# Nanobody design against an ATP-dependent 26S proteasome regulatory subunit from Methanosarcinaceae

Target sequence: MTKAGLWMRKRALIDTEPSITDEKAVEILKEFMSSQPPIGEEKASTVKVLSSSLVWKEDNEDKTRLAWWIRFIDSSFERDDSLPASVLIDAHSGEMLLFDYSRN

Starting nanobody, numbered sequentially rather than by an antibody scheme: QVQLQESGGGLVQAGGSLRLSCAASGRTFSDYAMGWFRQAPGKEREFVATVIRSSNITVYADFVKGRFTLSRDNAKNMVYLQMNSLKPEDTAVYYCGAIKKDSYALTSSFYDYWGQGTQVTVSS

Folding the sequences together gives this model.
Amino acid sequence: MTKAGLWMRKRALIDTEPSITDEKAVEILKEFMSSQPPIGEEKASTVKVLSSSLVWKEDNEDKTRLAWWIRFIDSSFERDDSLPASVLIDAHSGEMLLFDYSRN
Amino acid sequence: QVQLQESGGGLVQAGGSLRLSCAASGRTFSDYAMGWFRQAPGKEREFVATVIRSSNITVYADFVKGRFTLSRDNAKNMVYLQMNSLKPEDTAVYYCGAIKKDSYALTSSFYDYWGQGTQVTVSS
């Protein structure tokens, strides 16, 4: 069943092993958050990772990227019923692909 | 489905300011996240600033933080980029982009629609 193709694996002849660890991806996330004034270094230091997993993500130029999908919260997330934030970081280049940050 | 038109580019001396505008047309402006990207000759289009629709925060590339301010006027279907303290390395064609799905994207290759661009040239 490939109807959910965004996070289902989609393969060409690409390296399936990440070049960066999920720990490095979390460092990249925190550095990005630290540099953003509405978030800042203090909030970024409170990041709690809820999950990290490797996914395949296709862009609009038909390139398929291996990426770390990281779900997280920080100190601005006061209740368990809040939707967590998430980020998608290219698992080879460390480029931040998506940043879904619903609290500030 | 949405059409984008940038304006406000031009020639400015280092340290100067410009305000870029992006006019969006189409019924579904409020459904799109909007962002600014730039492309210097021989380089790929790079992220400058966008509004994260889910939280209404604005995020910026590391190189522009503090100098540029993105703002949005939903009544006029306009997005603006106020650029202050311009440097010669800011010279590029600036593009307004829009994305409907994955409206959290920071990478140009995920964006659905683009304007034709406006040239910004910063002389030393």

All structures and binding effects here are model predictions, and experiments might show otherwise.

## 1. Ile52→Trp

Ile52→Trp was predicted to be a setback relative to the starting design, the first template. In CDR2, Ile52 had rested against target Phe99. The mutant could not be placed reliably, perhaps because the bulky indole did not fit.

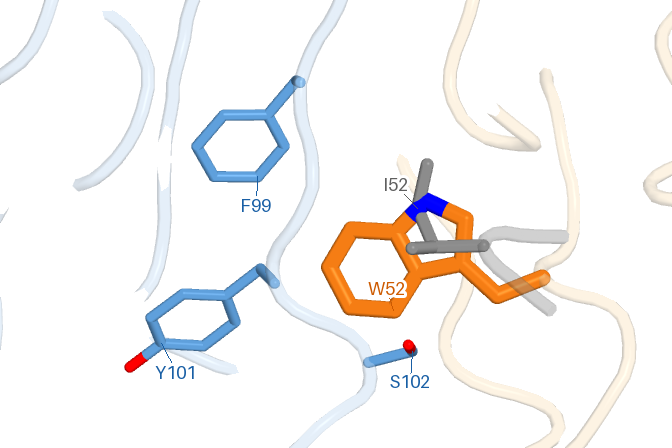
Ile52→Trp near target Phe99, Tyr101 and Ser102, with the old side chain gray, the new one orange and target residues blue. Throughout, dashed lines are the polar contacts of just the one model drawn; the text counts only contacts that most of the models share.

## 2. Thr58→Ser + Asp102→Glu + Phe110→Trp

Predicted binding deteriorated sharply after Thr58→Ser + Asp102→Glu + Phe110→Trp. CDR2's Thr58 had only grazed the target. In CDR3, Asp102 had formed a salt bridge with target Lys57, and Phe110 had lain against target Lys57, Asp59 and Leu97. Either enlargement might have disturbed that patch, but no dependable model emerged.

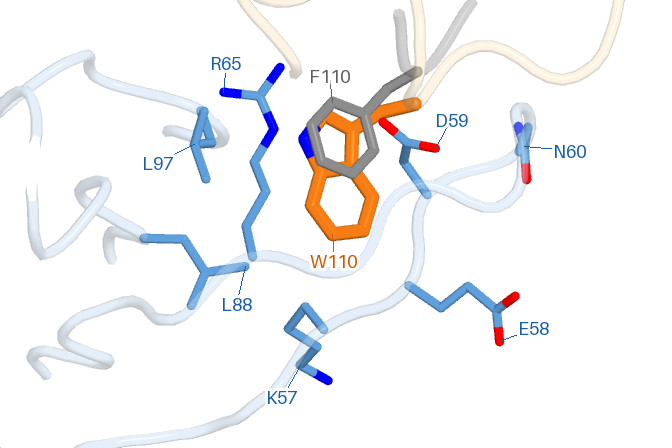
Phe110→Trp among target Lys57, Asp59, Asn60 and Leu97.

## 3. Ile52→Thr + Asn56→Gly

With Ile52→Thr + Asn56→Gly introduced, computed affinity held steady, and the template was retained. The smaller Thr52 left target Phe99, while binder position 56 made no lasting contact either way. Binder Ser54 and Ser55 also lost hydrogen bonds, suggesting that these CDR2 contacts were dispensable.

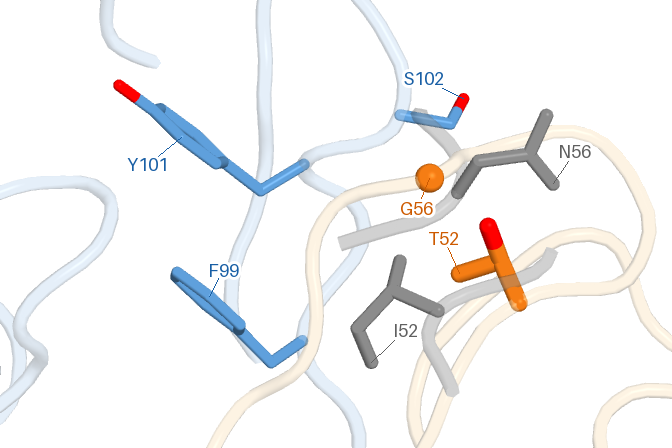
Ile52→Thr + Asn56→Gly, shown with target Phe99, Tyr101 and Ser102.

## 4. Asp102→Tyr

By the model's reckoning, Asp102→Tyr gave a much weaker binder than the template, with no credible placement. A neutral ring replaced the carboxylate that had paired with target Lys57. Lost charge, added bulk or an altered loop shape could have been responsible.

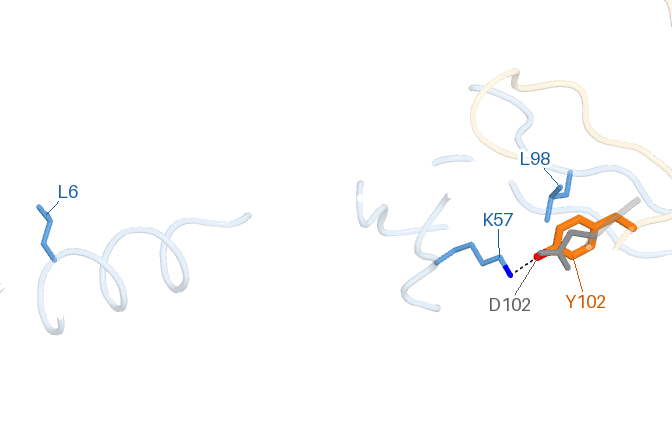
Asp102→Tyr near target Leu6, Lys57 and Leu98.

## 5. Thr107→Ile

In the Thr107→Ile mutant, predicted recognition of the target improved, making it the new template. CDR3's Thr107 had hydrogen-bonded to target Glu95 and the Met96 backbone. Isoleucine gave up both bonds and nestled against target Glu95 and Leu97. Binder Ser109 and Phe110 also lost contacts, so nonpolar packing here apparently outweighed several losses.

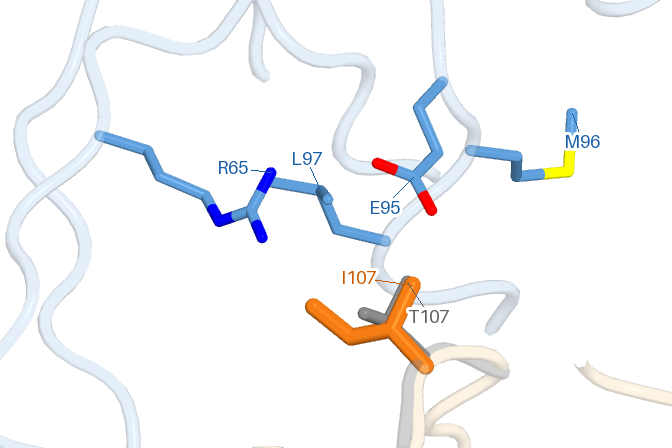
Thr107→Ile beside target Arg65, Glu95, Met96 and Leu97.

## 6. Lys101→Arg

There was reason to expect that Lys101→Arg weakened binding. Neither side chain at this CDR3 position touched the target consistently, so the effect was probably indirect. Binder Asp102 lost its salt bridge, Tyr104 its packing against target Phe99, and Ser54 its hydrogen bond to target Asp100.

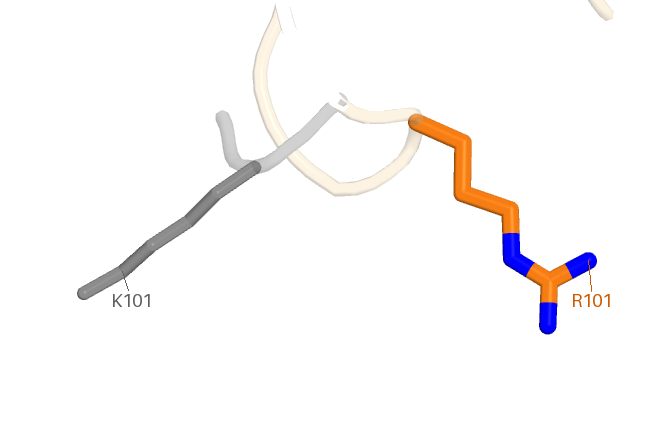
Lys101→Arg, with the old binder laid onto the new pose and no target residue close enough to draw.

## 7. Ser55→Pro + Tyr104→His + Leu106→Arg

Ser55→Pro + Tyr104→His + Leu106→Arg was likely a major setback, and its predicted position was unreliable. Proline removed a CDR2 hydrogen bond to the backbone of target Tyr101, and histidine shrank a CDR3 ring lying against target Phe99. Arginine brought charge where Leu106 had met target Phe32, Met96 and Phe99, a plausible but unisolated cause.

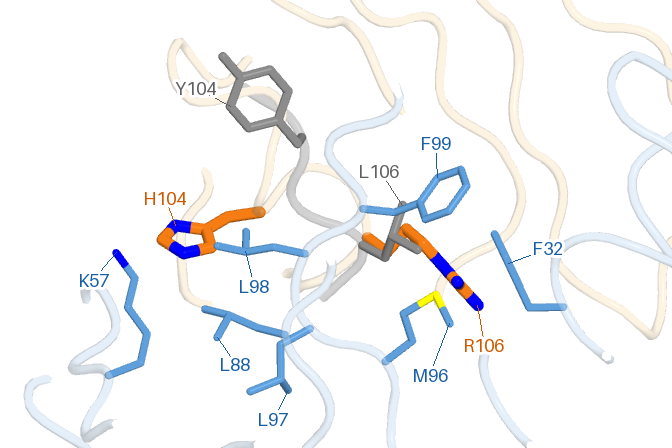
Leu106→Arg + Tyr104→His laid onto the earlier pose, near target Phe32, Met96 and Phe99.

## 8. Met34→Ile + Asn56→Pro + Lys101→Arg

Modelled binding improved after Met34→Ile + Asn56→Pro + Lys101→Arg, and this mutant became the template. Binder positions 34, in CDR1, and 56 stayed out of steady contact. Arg101 now leaned on target Leu98, despite approaching the like-charged target Lys57. Binder Tyr104 gained target Tyr101 and Phe110 regained target Leu97, while CDR2 shed contacts. Since Lys101→Arg alone had fared worse, the gain presumably depended on one or both companions.

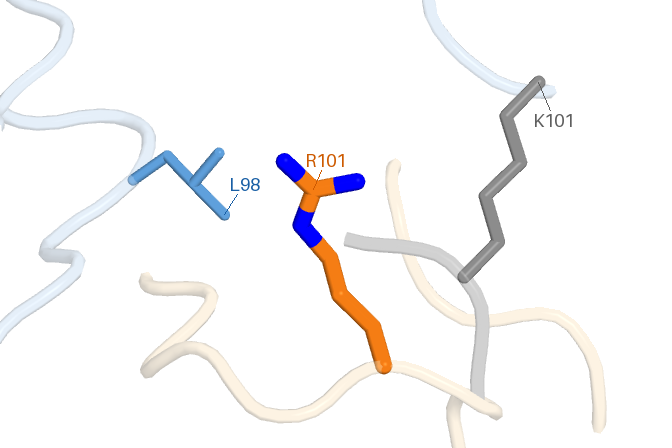
Lys101→Arg beside target Leu98.

## 9. Ile57→Val + Ser103→Pro + Leu106→Pro

With Ile57→Val + Ser103→Pro + Leu106→Pro introduced, predicted affinity fell steeply and no convincing complex formed. Ile57 had touched target Pro38, and Ser103 target Leu98 and Asp100. Leu106 had paired its backbone with target Leu97. Proline lacks an amide hydrogen and may have broken that strand-like pairing.

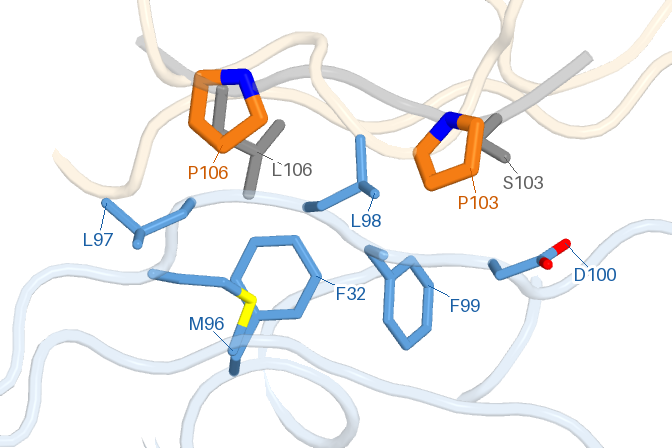
Leu106→Pro + Ser103→Pro laid onto the earlier pose, near target Phe32, Leu97, Leu98 and Asp100.

## 10. Tyr104→Val + Leu106→Ile

The model rated Tyr104→Val + Leu106→Ile a far weaker binder than the template. Both residues kept their backbone hydrogen bonds, but Val104 lost target Tyr101 and Ile106 lost target Phe32. The binder shifted, and a new salt bridge from Arg101 to target Asp100 did not compensate. These β-branched side chains seemingly lacked the necessary reach.

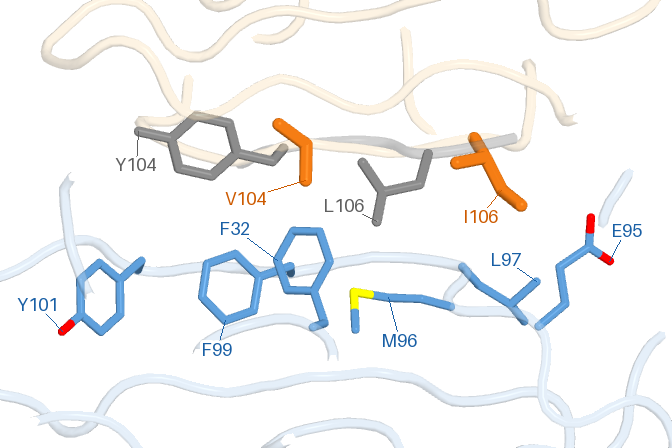
Leu106→Ile + Tyr104→Val near target Phe32, Met96, Phe99 and Tyr101.

## 11. Asp31→Asn + Asp102→Gly + Ala105→Ser

In the Asp31→Asn + Asp102→Gly + Ala105→Ser mutant, computed recognition was far poorer than in the template. CDR1's position 31 stayed off the target, and Gly102, like the template's aspartate, only brushed target Asp100. Ser105 added a hydrogen bond to the backbone of target Leu97, but binder Arg101 and Tyr104 lost packing. Glycine may have loosened CDR3, though the contacts did not explain so large a drop.

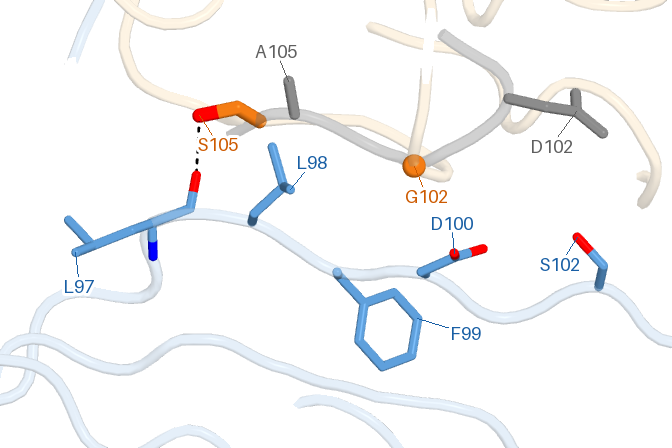
Ala105→Ser + Asp102→Gly along target Leu97, Leu98, Phe99 and Asp100.

## 12. Ile107→Arg

Ile107→Arg was expected to weaken binding. Arginine kept the packing against target Glu95 and Leu97 and added a salt bridge to Glu95, but it also approached target Arg65. Repulsion and the cost of shielding a charge from water may have outweighed the new pair.

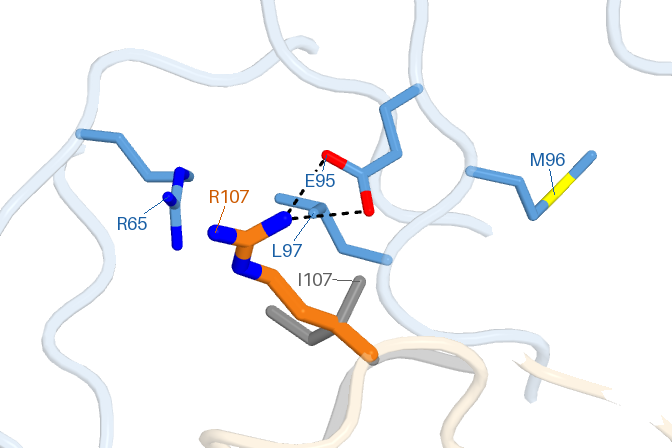
Ile107→Arg among target Arg65, Glu95 and Leu97.

## 13. Asp102→Ile + Phe110→Tyr

Asp102→Ile + Phe110→Tyr was predicted to be a severe setback and yielded no trustworthy structure. Asp102 had hardly met the target in this template, so any role was probably in shaping the loop. Phe110 had been seated against target Lys57, Asp59, Leu97 and Leu98, where an added hydroxyl might not fit.

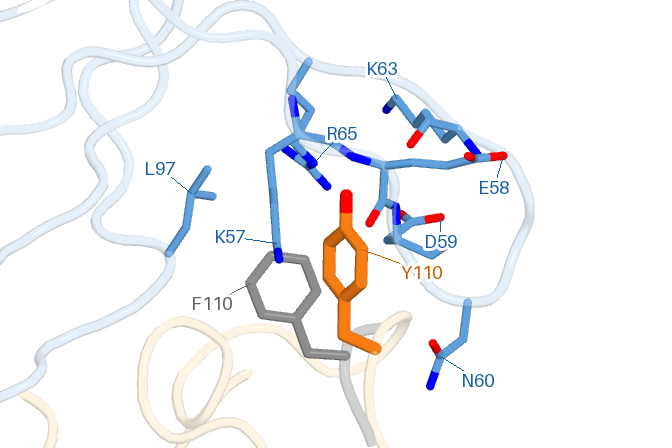
Phe110→Tyr laid onto the earlier pose, near target Lys57, Asp59, Arg65 and Leu97.

## 14. Leu106→Arg + Tyr111→Asn

Computed binding deteriorated greatly after Leu106→Arg + Tyr111→Asn, leaving the binder's placement uncertain. CDR3's Tyr111 had bonded to target Asn60 through its backbone, which asparagine could in principle preserve. Suspicion therefore fell more on the charge replacing Leu106 beside the nonpolar target Phe32 and Met96.

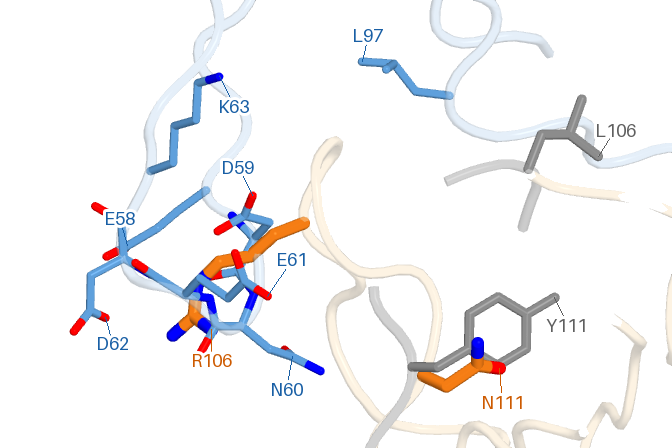
Leu106→Arg + Tyr111→Asn laid onto the earlier pose, shown with target Asp59, Asn60, Glu61 and Leu97.

## 15. Phe110→Tyr + Tyr111→Arg

With Phe110→Tyr + Tyr111→Arg introduced, modelled affinity plunged and no reliable arrangement was found. Both original residues had made backbone hydrogen bonds to target Asn60. A positive charge near this acidic target loop did not rescue the mutant, and either mutation could have unsettled the end of CDR3.

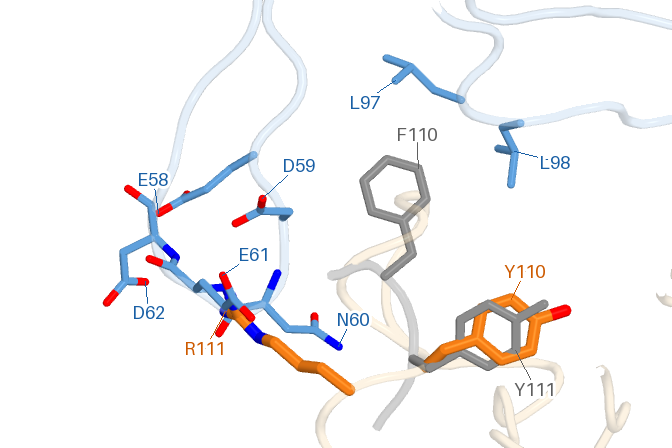
Phe110→Tyr + Tyr111→Arg laid onto the earlier pose, near target Asp59, Asn60, Glu61 and Leu97.

## 16. Arg101→Glu + Leu106→Asn

By the model's estimate, Arg101→Glu + Leu106→Asn bound far more weakly than the template, without a well-defined position. Glutamate might have complemented target Lys57, but it replaced the arginine resting on target Leu98. Asparagine offered a polar amide to target Phe32 and Met96, probably a poor match.

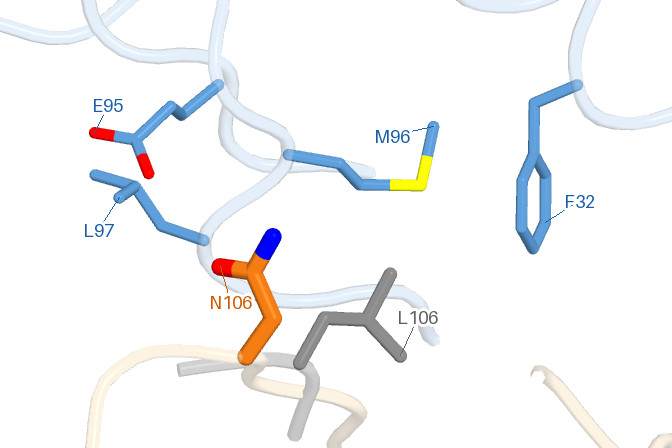
Leu106→Asn near target Phe32, Met96 and Leu97.

## 17. Val59→Ile + Tyr104→Gln

In the Val59→Ile + Tyr104→Gln mutant, predicted recognition was poorer than in the template. CDR2's Ile59 kept target Phe32 and added target Gln36 and Phe99. Gln104 retained its backbone bond but lost packing against target Phe99 and Tyr101, and binder Arg101 left target Leu98. The missing aromatic ring was the likelier cost.

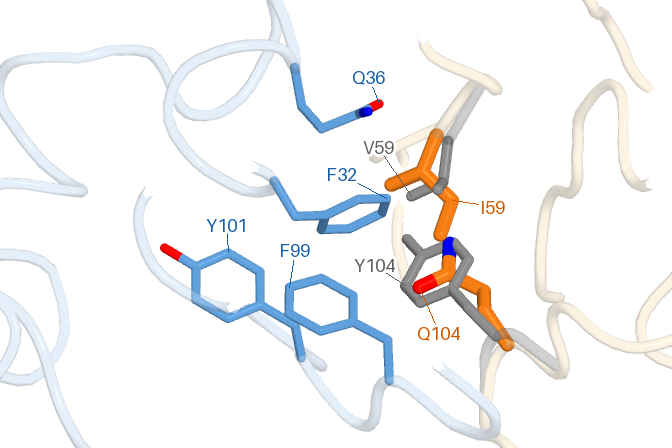
Tyr104→Gln + Val59→Ile near target Phe32, Gln36, Phe99 and Tyr101.

## 18. Ser109→Ile + Phe110→Trp

There was reason to expect much weaker binding from Ser109→Ile + Phe110→Trp. Ile109 lost serine's hydrogen bonds to target Asp59 and Asn60. Trp110 bonded to the backbone of target Leu97 but left target Lys57, Asp59 and Asn60. Together they apparently weakened CDR3's hold on the polar target loop.

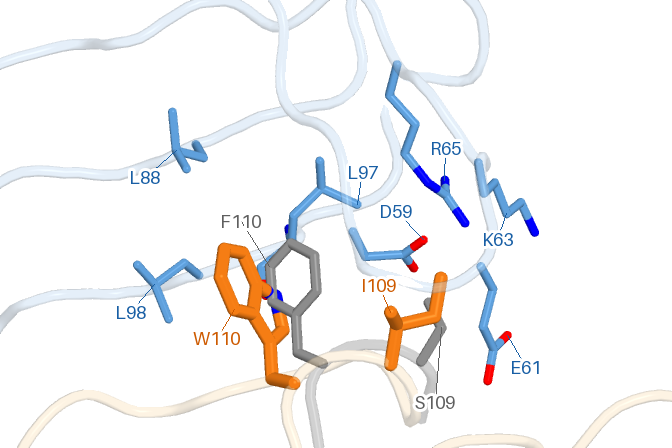
Phe110→Trp + Ser109→Ile near target Asp59, Lys63, Leu97 and Leu98.

## 19. Ala105→Val + Leu106→Phe

Ala105→Val + Leu106→Phe was predicted to be a large improvement and was kept. Val105 settled against target Leu98, which alanine had only skimmed. Phe106 preserved the backbone pairing and the contacts with target Phe32 and Met96, and spread across target Leu97, Leu98 and Phe99. Binder Ser54 and Ser55 gained hydrogen bonds too. Fuller hydrophobic coverage probably helped, though the two mutations were not separated.

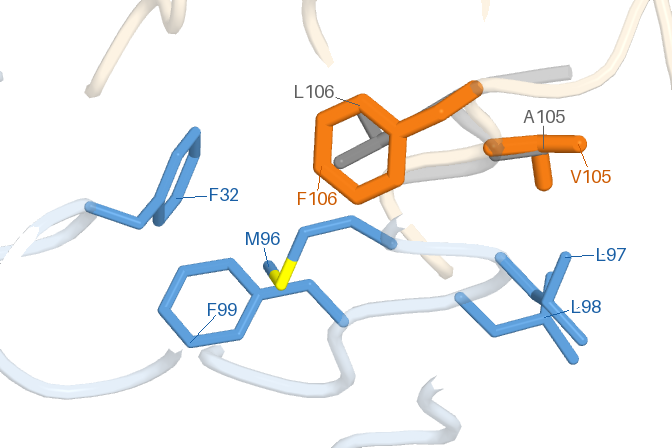
Leu106→Phe + Ala105→Val against target Phe32, Met96, Leu97, Leu98 and Phe99.

## What the predictions favor

The best design carried Met34→Ile + Asn56→Pro + Lys101→Arg + Ala105→Val + Leu106→Phe + Thr107→Ile. It had a confidently modelled interface and far better predicted binding than the start.

Final sequence: QVQLQESGGGLVQAGGSLRLSCAASGRTFSDYAIGWFRQAPGKEREFVATVIRSSPITVYADFVKGRFTLSRDNAKNMVYLQMNSLKPEDTAVYYCGAIKRDSYVFISSFYDYWGQGTQVTVSS

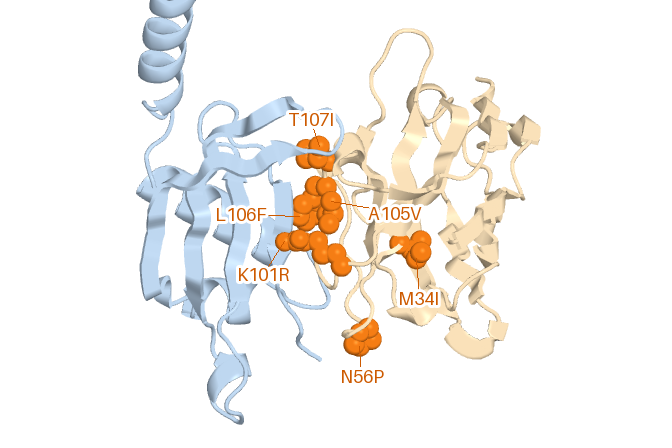
The final complex, with the target pale blue, the binder pale orange and side chains that differ from the start as orange spheres.

The predictions favored a CDR3 that paired its backbone with target Leu97 and Phe99 and covered the surrounding surface with hydrophobic side chains. On the binder, that meant aromatic rings at 104 and 106, the latter reaching target Phe32, with valine at 105 and isoleucine at 107. A small polar Ser109 and Phe110 held the target's Asp59 and Asn60, aided by binder Tyr111 and Asp112. Binder Ile57 and Val59 added nonpolar packing around target Pro38 and Phe32.

The predictions argued against tryptophan at binder position 52, arginine at 107, and charged, polar or β-branched residues or proline at 106. Every mutant replacing binder Asp102, Tyr104 or Phe110 fared worse, although among these only Asp102→Tyr was tested alone. New hydrogen bonds and salt bridges did not make up for lost packing along the target strand.